The target is a DUF6197 family protein from Streptomyces.

Target sequence: MPSTHRVLRRMATVINTHGLHRGEQFAAHGPTDALDICAIAYIVAEDRPAPAVFFNDEVASFELIEASDRAMAAIRAISAALDTEPCDTNGGPDYIEHVSNWAATPPIGATEPPTTSEVIGRILRAADSIARDHTLPPHHHAA

Starting minibinder sequence: MTKEEKEALIKKIKFILKRMEVRSKIFSNQVERLSDSDKEAFEALLEHFLKQAKKSAELIEEALEKLKNS

Backbone model:
């Protein structure tokens, strides 16, 4: 099972190299395609190229990301590192919107969204927090 | 349009409506945490929310036009 802190560190590298898409949908159209932070979690966690749906089908993209346990573990770790909480829905907290909206919206008291460097810094802090917890002996118990 | 196409369009509208609800809650929660004197931060947050709402309305309008033309 790929560890969540490794996924988070690779996400930081991808964001640093390719930038971050903050608009609607999970991807921008164009020759150099930055991706939404949750789309990046998906491609890193699943170790595959960005699926075409990220560019043209928000519903399918949301469902694809949500269906990936590994992507969602990284997204929840970032969500837990934020100063706000996700909103509840009928199925529970909406972690995807929490993280994607955070990366695109001015934080409390600011007039601009977080910079790409601030996003990377938050992800790396979340990765460090998860790595410390990961080094503790796990409780192995068949469920 | 086909039954499958109509179902996909309705699913898209439901997705947009749910996302608008979530974004409205996020906006309300952030406004509650702002100092009443921080006019610039309130204006920036409101402008961002309006941009999101306008885009959502555009997407719903596009979906409605497709339903009308079926």
């Amino acid at each position: 099972m790929p560890s969540t802190h490794r996924v988070l560190r690779r996400m930081a590298t991808v964001i640093n190299t390719h930038g971050l898409h903050r608009g609607e949908q999970f991807a921008a159209h164009g020759p150099t395609d930055a991706l939404d932070i949750c789309a990046i979690a998906y491609i890193v966690a699943e170790d595959r190229p960005a699926p075409a749906v990220f560019f043209n089908d928000e519903v399918a993209s949301f469902e694809l990301i949500e269906a990936s346990d590994r992507a969602m573990a990284a997204i929840r770790a970032i969500s837990a590192a934020l100063d706000t909480e996700p909103c509840d829905t009928n199925g529970g907290p909406d972690y995807i919107e929490h993280v994607s909206n955070w990366a695109a919206t001015p934080p409390i008291g600011a007039t601009e969204p977080p910079t790409t460097s601030e996003v990377i810094g938050r992800i790396l802090r979340a990765a460090d927090s998860i790595a410390r917890d990961h080094t503790l002996p796990p409780h192995h118990h068949a469920a | 349009m086909t039954k499958e196409e109509k179902e996909a369009l309705i699913k898209k509208i439901k997705f947009i409506l749910k996302r608008m609800e979530v974004r409205s809650k996020i906006f309300s929660n952030q406004v509650e945490r702002l100092s009443d004197s921080d006019k610039e931060a309130f204006e920036a947050l409101l402008e961002h929310f309006l941009k999101q709402a306008k885009k959502s309305a555009e997407l719903i309008e596009e979906a409605l036009e497709k339903l009308k033309n079926s």

All structures and binding changes described here are computational predictions, and none has been checked by measurement.

## Candidate 1: positions 15 and 18

F15Y and K18Q alter the binder's first helix, where Phe15 rests against the target's Glu58, Val59 and Phe62, and Lys18 against its Thr89. Predicted binding is reduced. Tyr15 keeps the same partners and Gln18 hydrogen-bonds to the target's Asn90, so the contacts do not explain the decline. The starting sequence remains the working design.

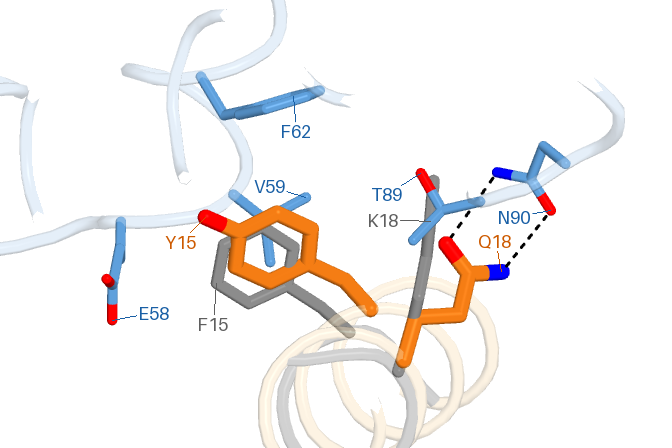
F15Y and K18Q near the target's Glu58, Val59, Phe62, Thr89 and Asn90, with old side chains gray, new ones orange and target residues blue. The close-ups each come from a single predicted structure, whose polar contacts are dashed; the text goes by what most predictions agree on, which may be fewer bonds.

## Candidate 2: positions 22, 36 and 48

This candidate combines V22K, D36K and H48Y. The binder's Val22 lies against the target's Glu97, while Asp36, in the connecting loop, has no lasting partner. His48, on the second helix, contacts the target's Ala104, Thr105 and Pro106 and hydrogen-bonds to Thr105. The combination is predicted to weaken binding sharply. No reliable bound arrangement emerges. Lysine may be too long for position 22, even with an acidic partner nearby.

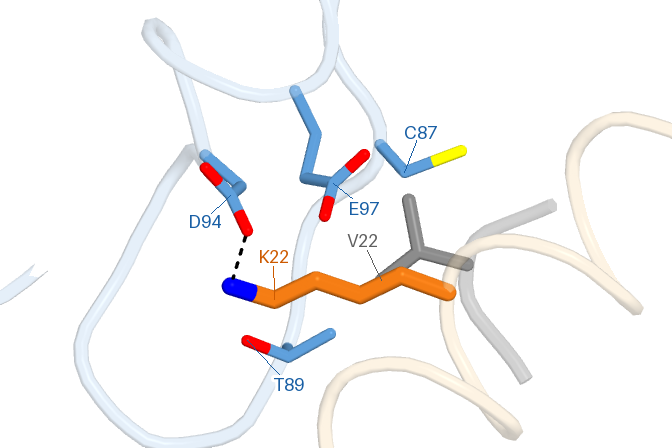
V22K beside the target's Cys87, Thr89, Asp94 and Glu97.

## Candidate 3: positions 22 and 55

V22W and K55R replace the binder's valine beside target Glu97 and its lysine against target Glu24. The candidate ranks far lower, and its placement on the target is uncertain. Arginine preserves lysine's charge, so crowding by tryptophan is the more tempting explanation, though neither replacement is tested alone.

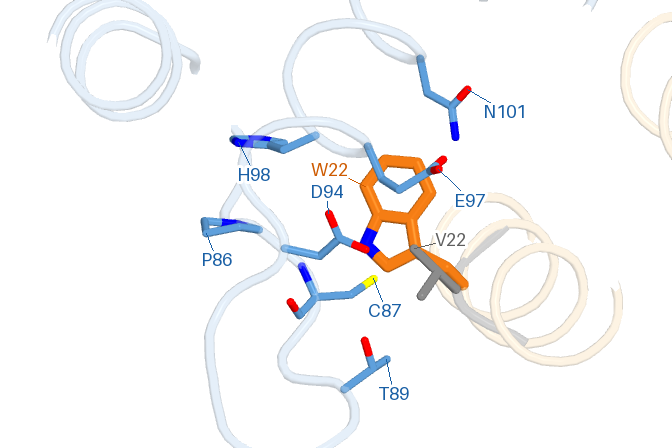
V22W among the target's Cys87, Thr89, Asp94, Glu97 and Asn101.

## Candidate 4: positions 11, 12 and 44

The replacements are K11Y, K12M and A44W. Both binder lysines contact the target's Val59, and Lys11 also forms a salt bridge with its Glu63. Ala44 meets target Thr111. Predicted binding is greatly reduced, with no dependable model of the complex. Removing two positive charges near an acidic surface may contribute, as may the size of tryptophan.

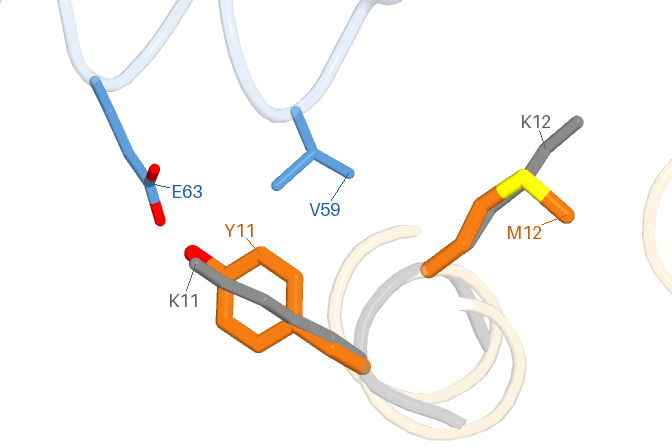
K11Y and K12M near the target's Val59 and Glu63, in an overlay of the two designs.

## Candidate 5: positions 44, 45 and 48

A44E, L45F and H48N all face one stretch of the target. The binder's Ala44 contacts Thr111 there, Leu45 grazes Thr105 and Pro106, and His48 lies along Ala104 through Pro106, hydrogen-bonding to Thr105. The set is predicted to impair binding severely, and the binder finds no settled position. A charged glutamate may suit this uncharged loop surface poorly, and asparagine offers less packing area than histidine.

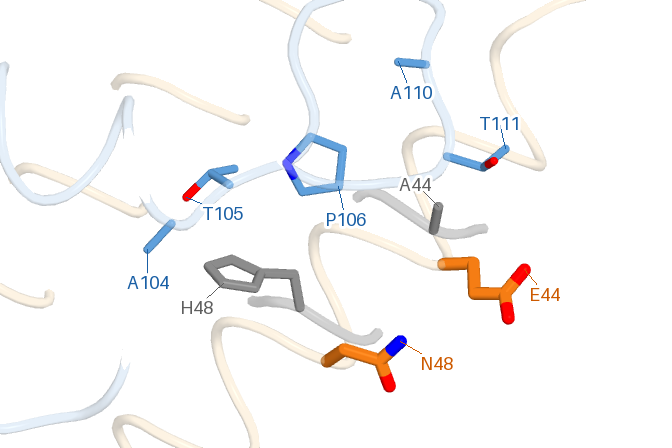
H48N and A44E near the target's Ala104, Thr105, Pro106 and Thr111, with the two designs superimposed.

## Candidate 6: positions 22, 34 and 55

Here V22E joins L34I and K55R. The binder's Val22 and Lys55 contact target Glu97 and Glu24, respectively, and Leu34 brushes target Ile108 and Gly109. This candidate ranks much lower and yields no trustworthy complex. Glutamate could be repelled by the target's Asp94 and Glu97. Since positive, aromatic and negative side chains all accompany steep declines, position 22 may simply need a compact residue, although other replacements are present each time.

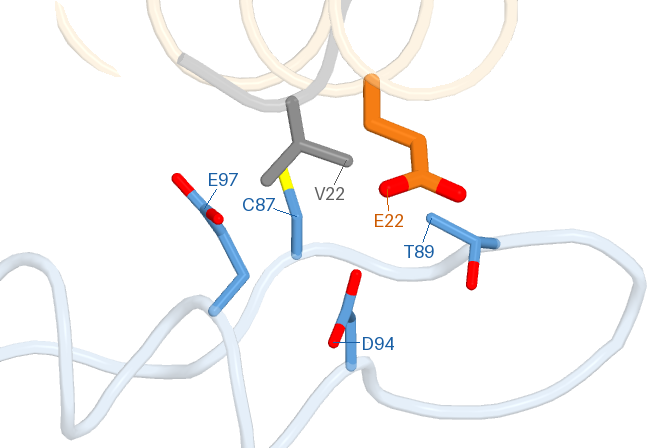
V22E next to the target's Cys87, Thr89, Asp94 and Glu97.

## Candidate 7: positions 15, 40 and 52

F15Y is paired with E40Q and Q52S. The binder's Phe15 sits on target Glu58, Val59 and Phe62; Glu40 only skims target Thr111, and Gln52 target Glu24 and Asn101. Predicted binding is strongly reduced, and the docking becomes uncertain. Both candidates carrying Tyr15 fare poorly, but the contacts offer no clear reason for so large a drop.

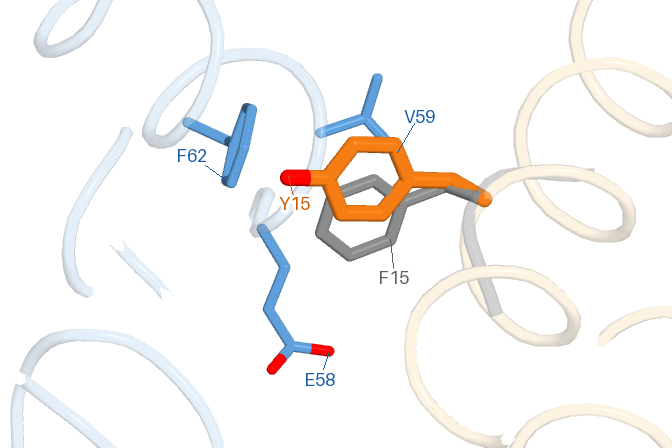
F15Y by the target's Glu58, Val59 and Phe62, in an overlay of the two designs.

## Candidate 8: positions 23, 45 and 59

R23Q, L45F and L59I change one central residue and two peripheral ones. The binder's Arg23 forms salt bridges with target Glu24 and Glu97, whereas Leu45 lightly touches target Thr105 and Pro106, and Leu59 target Glu58. Together they are predicted to weaken binding greatly. No convincing complex forms in the model. Neutral glutamine cannot make salt bridges, which is a plausible cause.

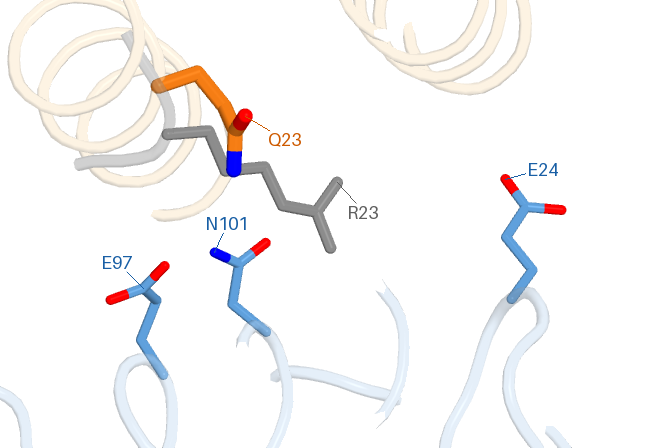
R23Q near the target's Glu24, Glu97 and Asn101.

## Candidate 9: positions 33 and 38

R33L and D38P lie around the turn between the binder's helices, where Arg33 leans on target Ile108 and Asp38 just reaches target Gly109. The candidate ranks lower. Leu33 and Pro38 keep those same partners, and a few contacts appear elsewhere, leaving the result unexplained. Proline might constrain the loop unhelpfully.

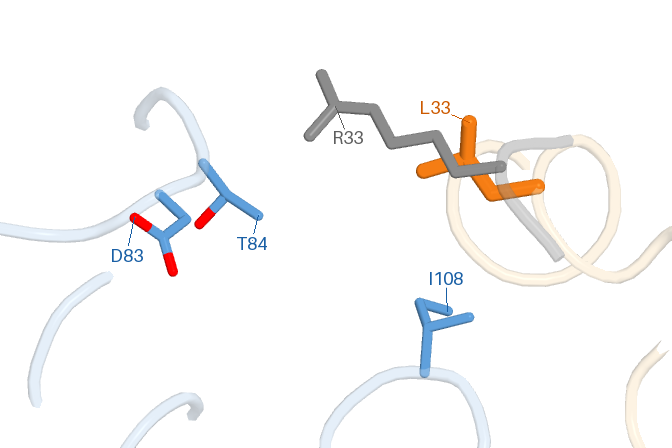
R33L alongside the target's Asp83, Thr84 and Ile108.

## Candidate 10: positions 19, 23 and 45

The next set is R19H, R23M and L45E. The binder's Arg19 pairs with target Glu24 and Glu58, Arg23 pairs with target Glu24 and Glu97, and Leu45 grazes target Thr105 and Pro106. Predicted binding is heavily reduced, with no well-defined binding mode. Methionine is neutral and histidine usually is too, so the target's acidic cluster probably loses both of these charge partners.

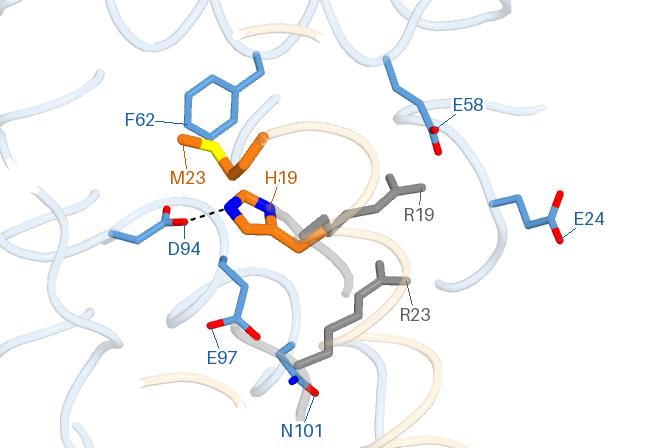
R19H and R23M facing the target's Glu24, Glu58, Asp94 and Glu97.

## Candidate 11: positions 44 and 45

A44F and L45I alter neighbors on the binder's second helix. Ala44 contacts target Thr111, and Leu45 has only a glancing contact with target Thr105 and Pro106. Predicted binding is improved, and this becomes the working design.

Phe44 spreads across the target's Thr105, Pro106 and Pro113, while Ile45 settles against Pro106. Aromatic rings pack well on prolines, so better nonpolar coverage is a likely reason, though the two replacements share the credit. The binder's Arg19 also gives up its salt bridge to target Glu58, pairs with Asp94 and Glu97, and contacts Phe62. His48 loses its hydrogen bond to target Thr105, and Ala41 its contact with target Gly109.

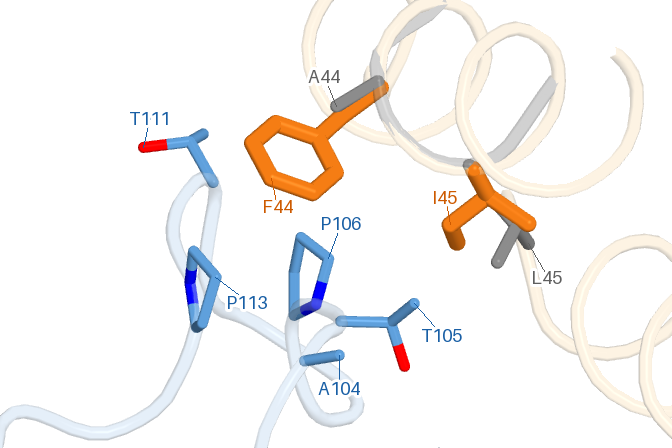
A44F and L45I near the target's Thr105, Pro106, Thr111 and Pro113, with the two designs superimposed.

## Candidate 12: positions 21, 41 and 51

E21D, A41K and K51N affect binder residues that make only faint contact with target Thr89, Ala110 and Glu24, respectively. The candidate ranks far below the working design and lacks a reliable placement. Such light contacts explain little, though lysine at position 41 might crowd the neighboring target loop.

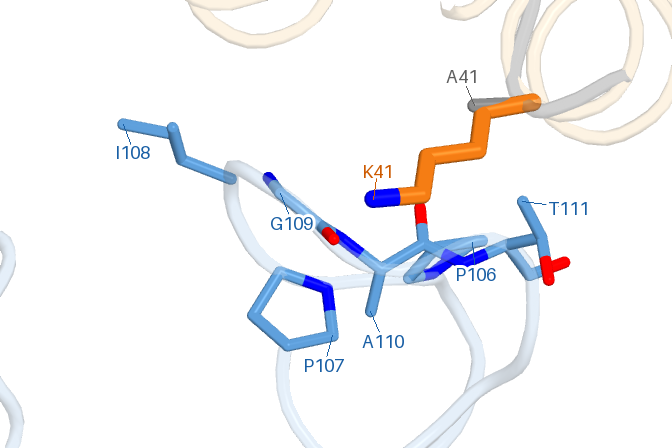
A41K beside the target loop from Pro106 to Thr111, in an overlay of the two designs.

## Candidate 13: positions 15, 18 and 44

This candidate carries F15L, K18R and F44M. In the working design, Phe15 contacts target Val59 and Phe62, Lys18 brushes target Thr89, and Phe44 covers target Thr105, Pro106 and Pro113. The replacements are predicted to impair binding substantially.

The binder shifts on the target. Leu15 keeps the old partners and adds Glu58, and Arg18 gains salt bridges to target Glu66 and Asp94. Met44, however, lies on target Gly109, Ala110 and Thr111, away from the prolines. The new charge pairs apparently cannot make up for the altered packing.

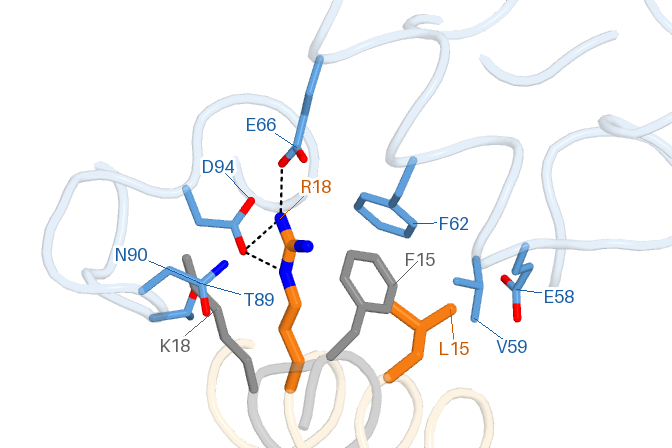
K18R and F15L among the target's Val59, Phe62, Glu66, Thr89 and Asp94.

## Candidate 14: positions 16, 19 and 51

I16V, R19I and K51I introduce branched nonpolar side chains. The binder's Ile16 has no consistent partner, Arg19 contacts target Phe62 and pairs with Asp94 and Glu97, and Lys51 skims target Glu24. Predicted binding is reduced. Ile19 retains the Phe62 contact but makes neither salt bridge, probably the main cost. Val16 just reaches target Val59, and Ile51 rests on Glu24.

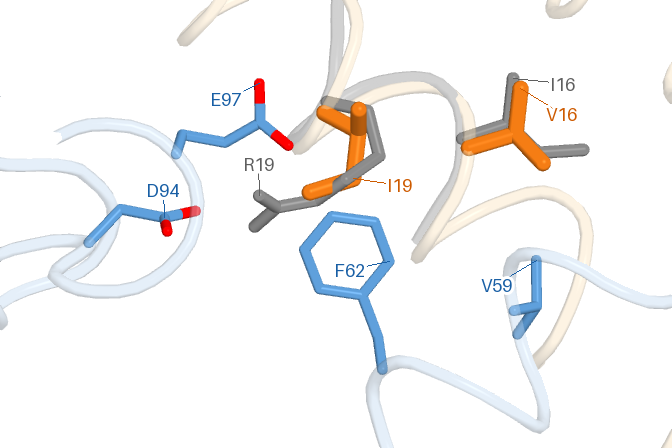
R19I and I16V near the target's Val59, Phe62, Asp94 and Glu97.

## Candidate 15: positions 15, 23 and 44

F15V, R23Y and F44V span the interface. The binder's Phe15 lies on target Val59 and Phe62, Arg23 now bridges target Glu58 and Glu97, and Phe44 covers target Thr105, Pro106 and Pro113. The candidate ranks much lower, and its bound position is unresolved. Tyrosine lacks arginine's charge and valine is probably too short to span the prolines, so either loss could matter.

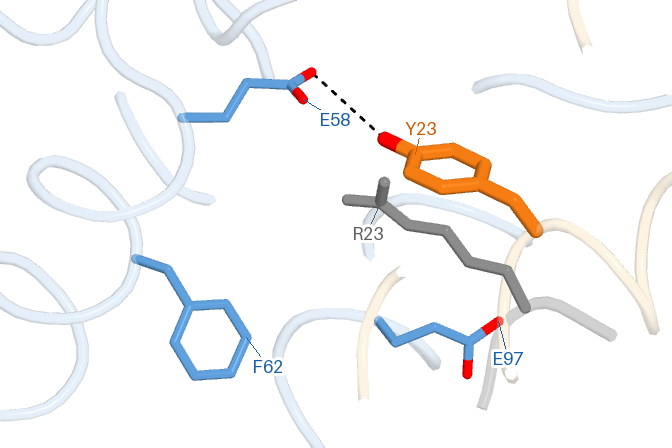
R23Y by the target's Glu58, Phe62 and Glu97.

## Candidate 16: positions 44 and 51

F44H and K51Y replace the binder's phenylalanine on target Thr105, Pro106 and Pro113 and its lysine grazing target Glu24. The pair is predicted to weaken binding sharply. His44 contacts only target Thr111, and Tyr51 lightly touches target Gly23 and Glu24. The binder's Arg19 reverts to its original partners, target Glu24 and Glu58. A smaller, more polar ring seems unable to hold the proline patch.

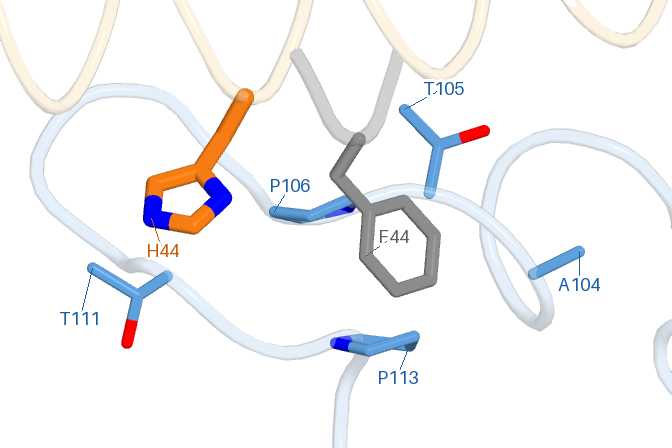
F44H near the target's Thr105, Pro106, Thr111 and Pro113.

## Candidate 17: positions 48 and 59

H48Y and L59M change the binder's histidine against target Ala104 and Thr105 and its leucine at the edge of target Glu58. Predicted binding is essentially unchanged, and the working design is kept. Tyr48 has the same partners, Met59 grazes target Glu58 and Val59, and the binder's Lys12 loses contact with Val59. Either ring appears acceptable at position 48 here, suggesting that H48Y was not the main problem in candidate 2.

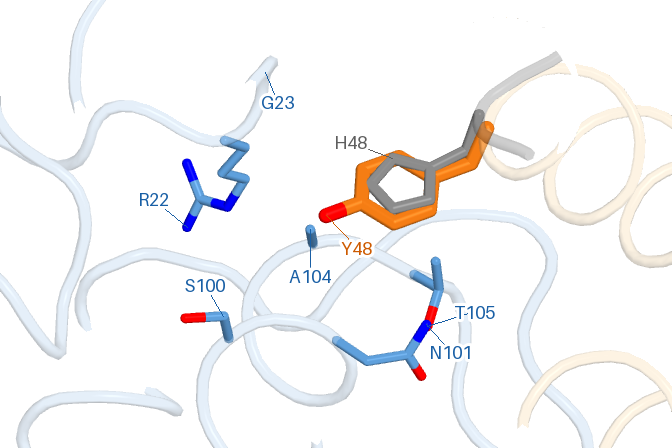
H48Y beside the target's Asn101, Ala104 and Thr105.

## Candidate 18: positions 15, 42 and 63

The replacements are F15K, F42Y and A63L. The binder's Phe15 contacts target Val59 and Phe62, while Phe42 and Ala63 have no regular target partners. This set is predicted to strengthen binding, and all three pass into the working design.

Lys15 stays against target Val59 and adds a salt bridge to Glu63, a sensible match for a side chain with a nonpolar stem and a charged tip. Elsewhere, the binder's Lys12 pairs with target Asp57, Ile16 meets target Val59, and Lys55 reaches target Gln25. Tyr42 and Leu63 stay off the interface but could influence the binder's fold, so the gain cannot be assigned to Lys15 alone.

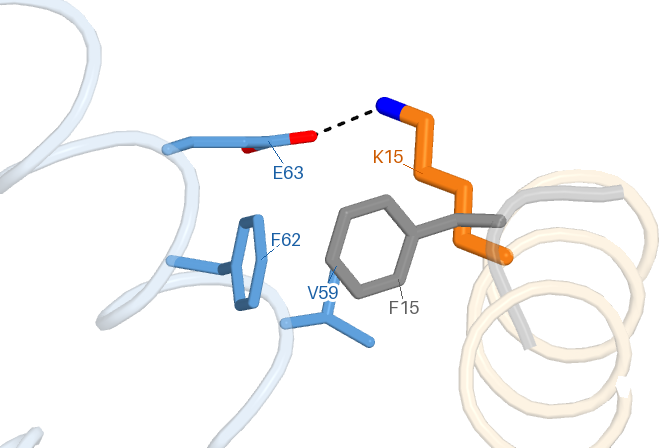
F15K next to the target's Val59, Phe62 and Glu63.

## Candidate 19: positions 12 and 59

K12L and L59M replace the binder's lysine that pairs with target Asp57 and contacts Val59, and its leucine now resting on target Glu58. Predicted binding is greatly reduced, and no credible complex emerges. Because Met59 appears tolerated in candidate 17, the loss of charge at position 12 is the likelier cause, consistent with candidate 4.

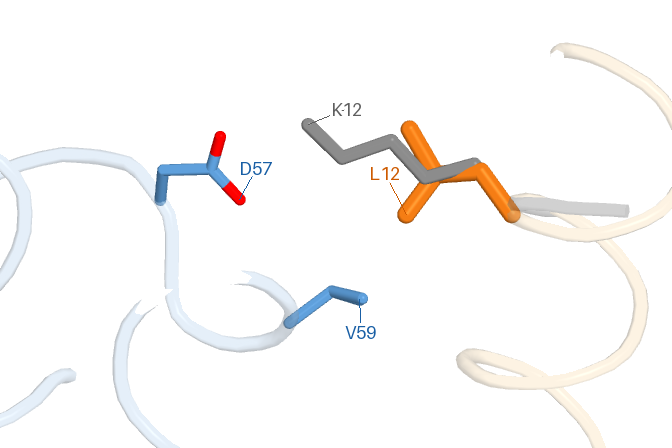
K12L near the target's Asp57 and Val59, with the two designs superimposed.

## The resulting design

Candidate 18 is the best overall. It carries F15K, F42Y, A44F, L45I and A63L, ranks far higher than the starting design, and has a confidently predicted interface.

Final sequence: MTKEEKEALIKKIKKILKRMEVRSKIFSNQVERLSDSDKEAYEFILEHFLKQAKKSAELIEELLEKLKNS

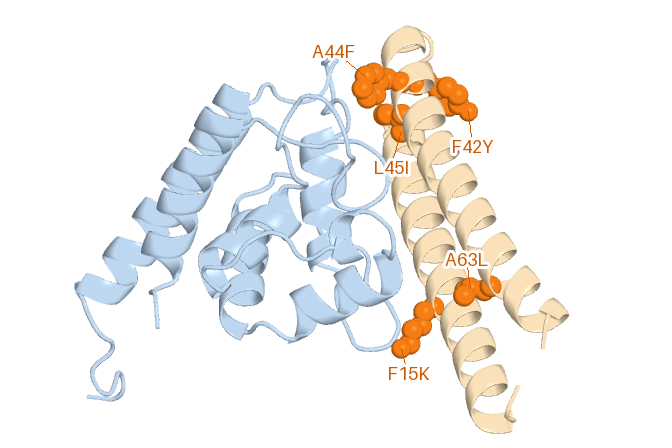
The whole final complex, with the target pale blue, the binder pale orange and side chains that differ from the start shown as orange spheres.

## What this target wants

The predictions favor long, positively charged side chains along the binder's first helix. Lys12 and Lys15 pair with target Asp57 and Glu63 while packing against Val59. Arg19 pairs with target Asp94 and Glu97, and Arg23 with Glu58 and Glu97. Between the arginines, a compact Val22 fits against target Thr89, Asp94 and Glu97. Further along, Ile26 contacts target Cys87, Glu97 and Asn101, and Gln30 hydrogen-bonds to Asn101 and Thr105, although neither binder position is varied.

On the second helix, the predictions favor nonpolar packing on the target's proline-rich loop, with Phe44 across Thr105, Pro106 and Pro113 and Ile45 against Pro106. Position 48 appears to accept histidine or tyrosine.

They disfavor removing the charge at binder positions 12, 19 or 23, enlarging position 22, and putting a smaller or more polar residue in place of Phe44. Bulk alone may not suffice at position 44, since the tryptophan candidate also ranks far lower. Every candidate combines several replacements, so these preferences for individual positions remain inferences.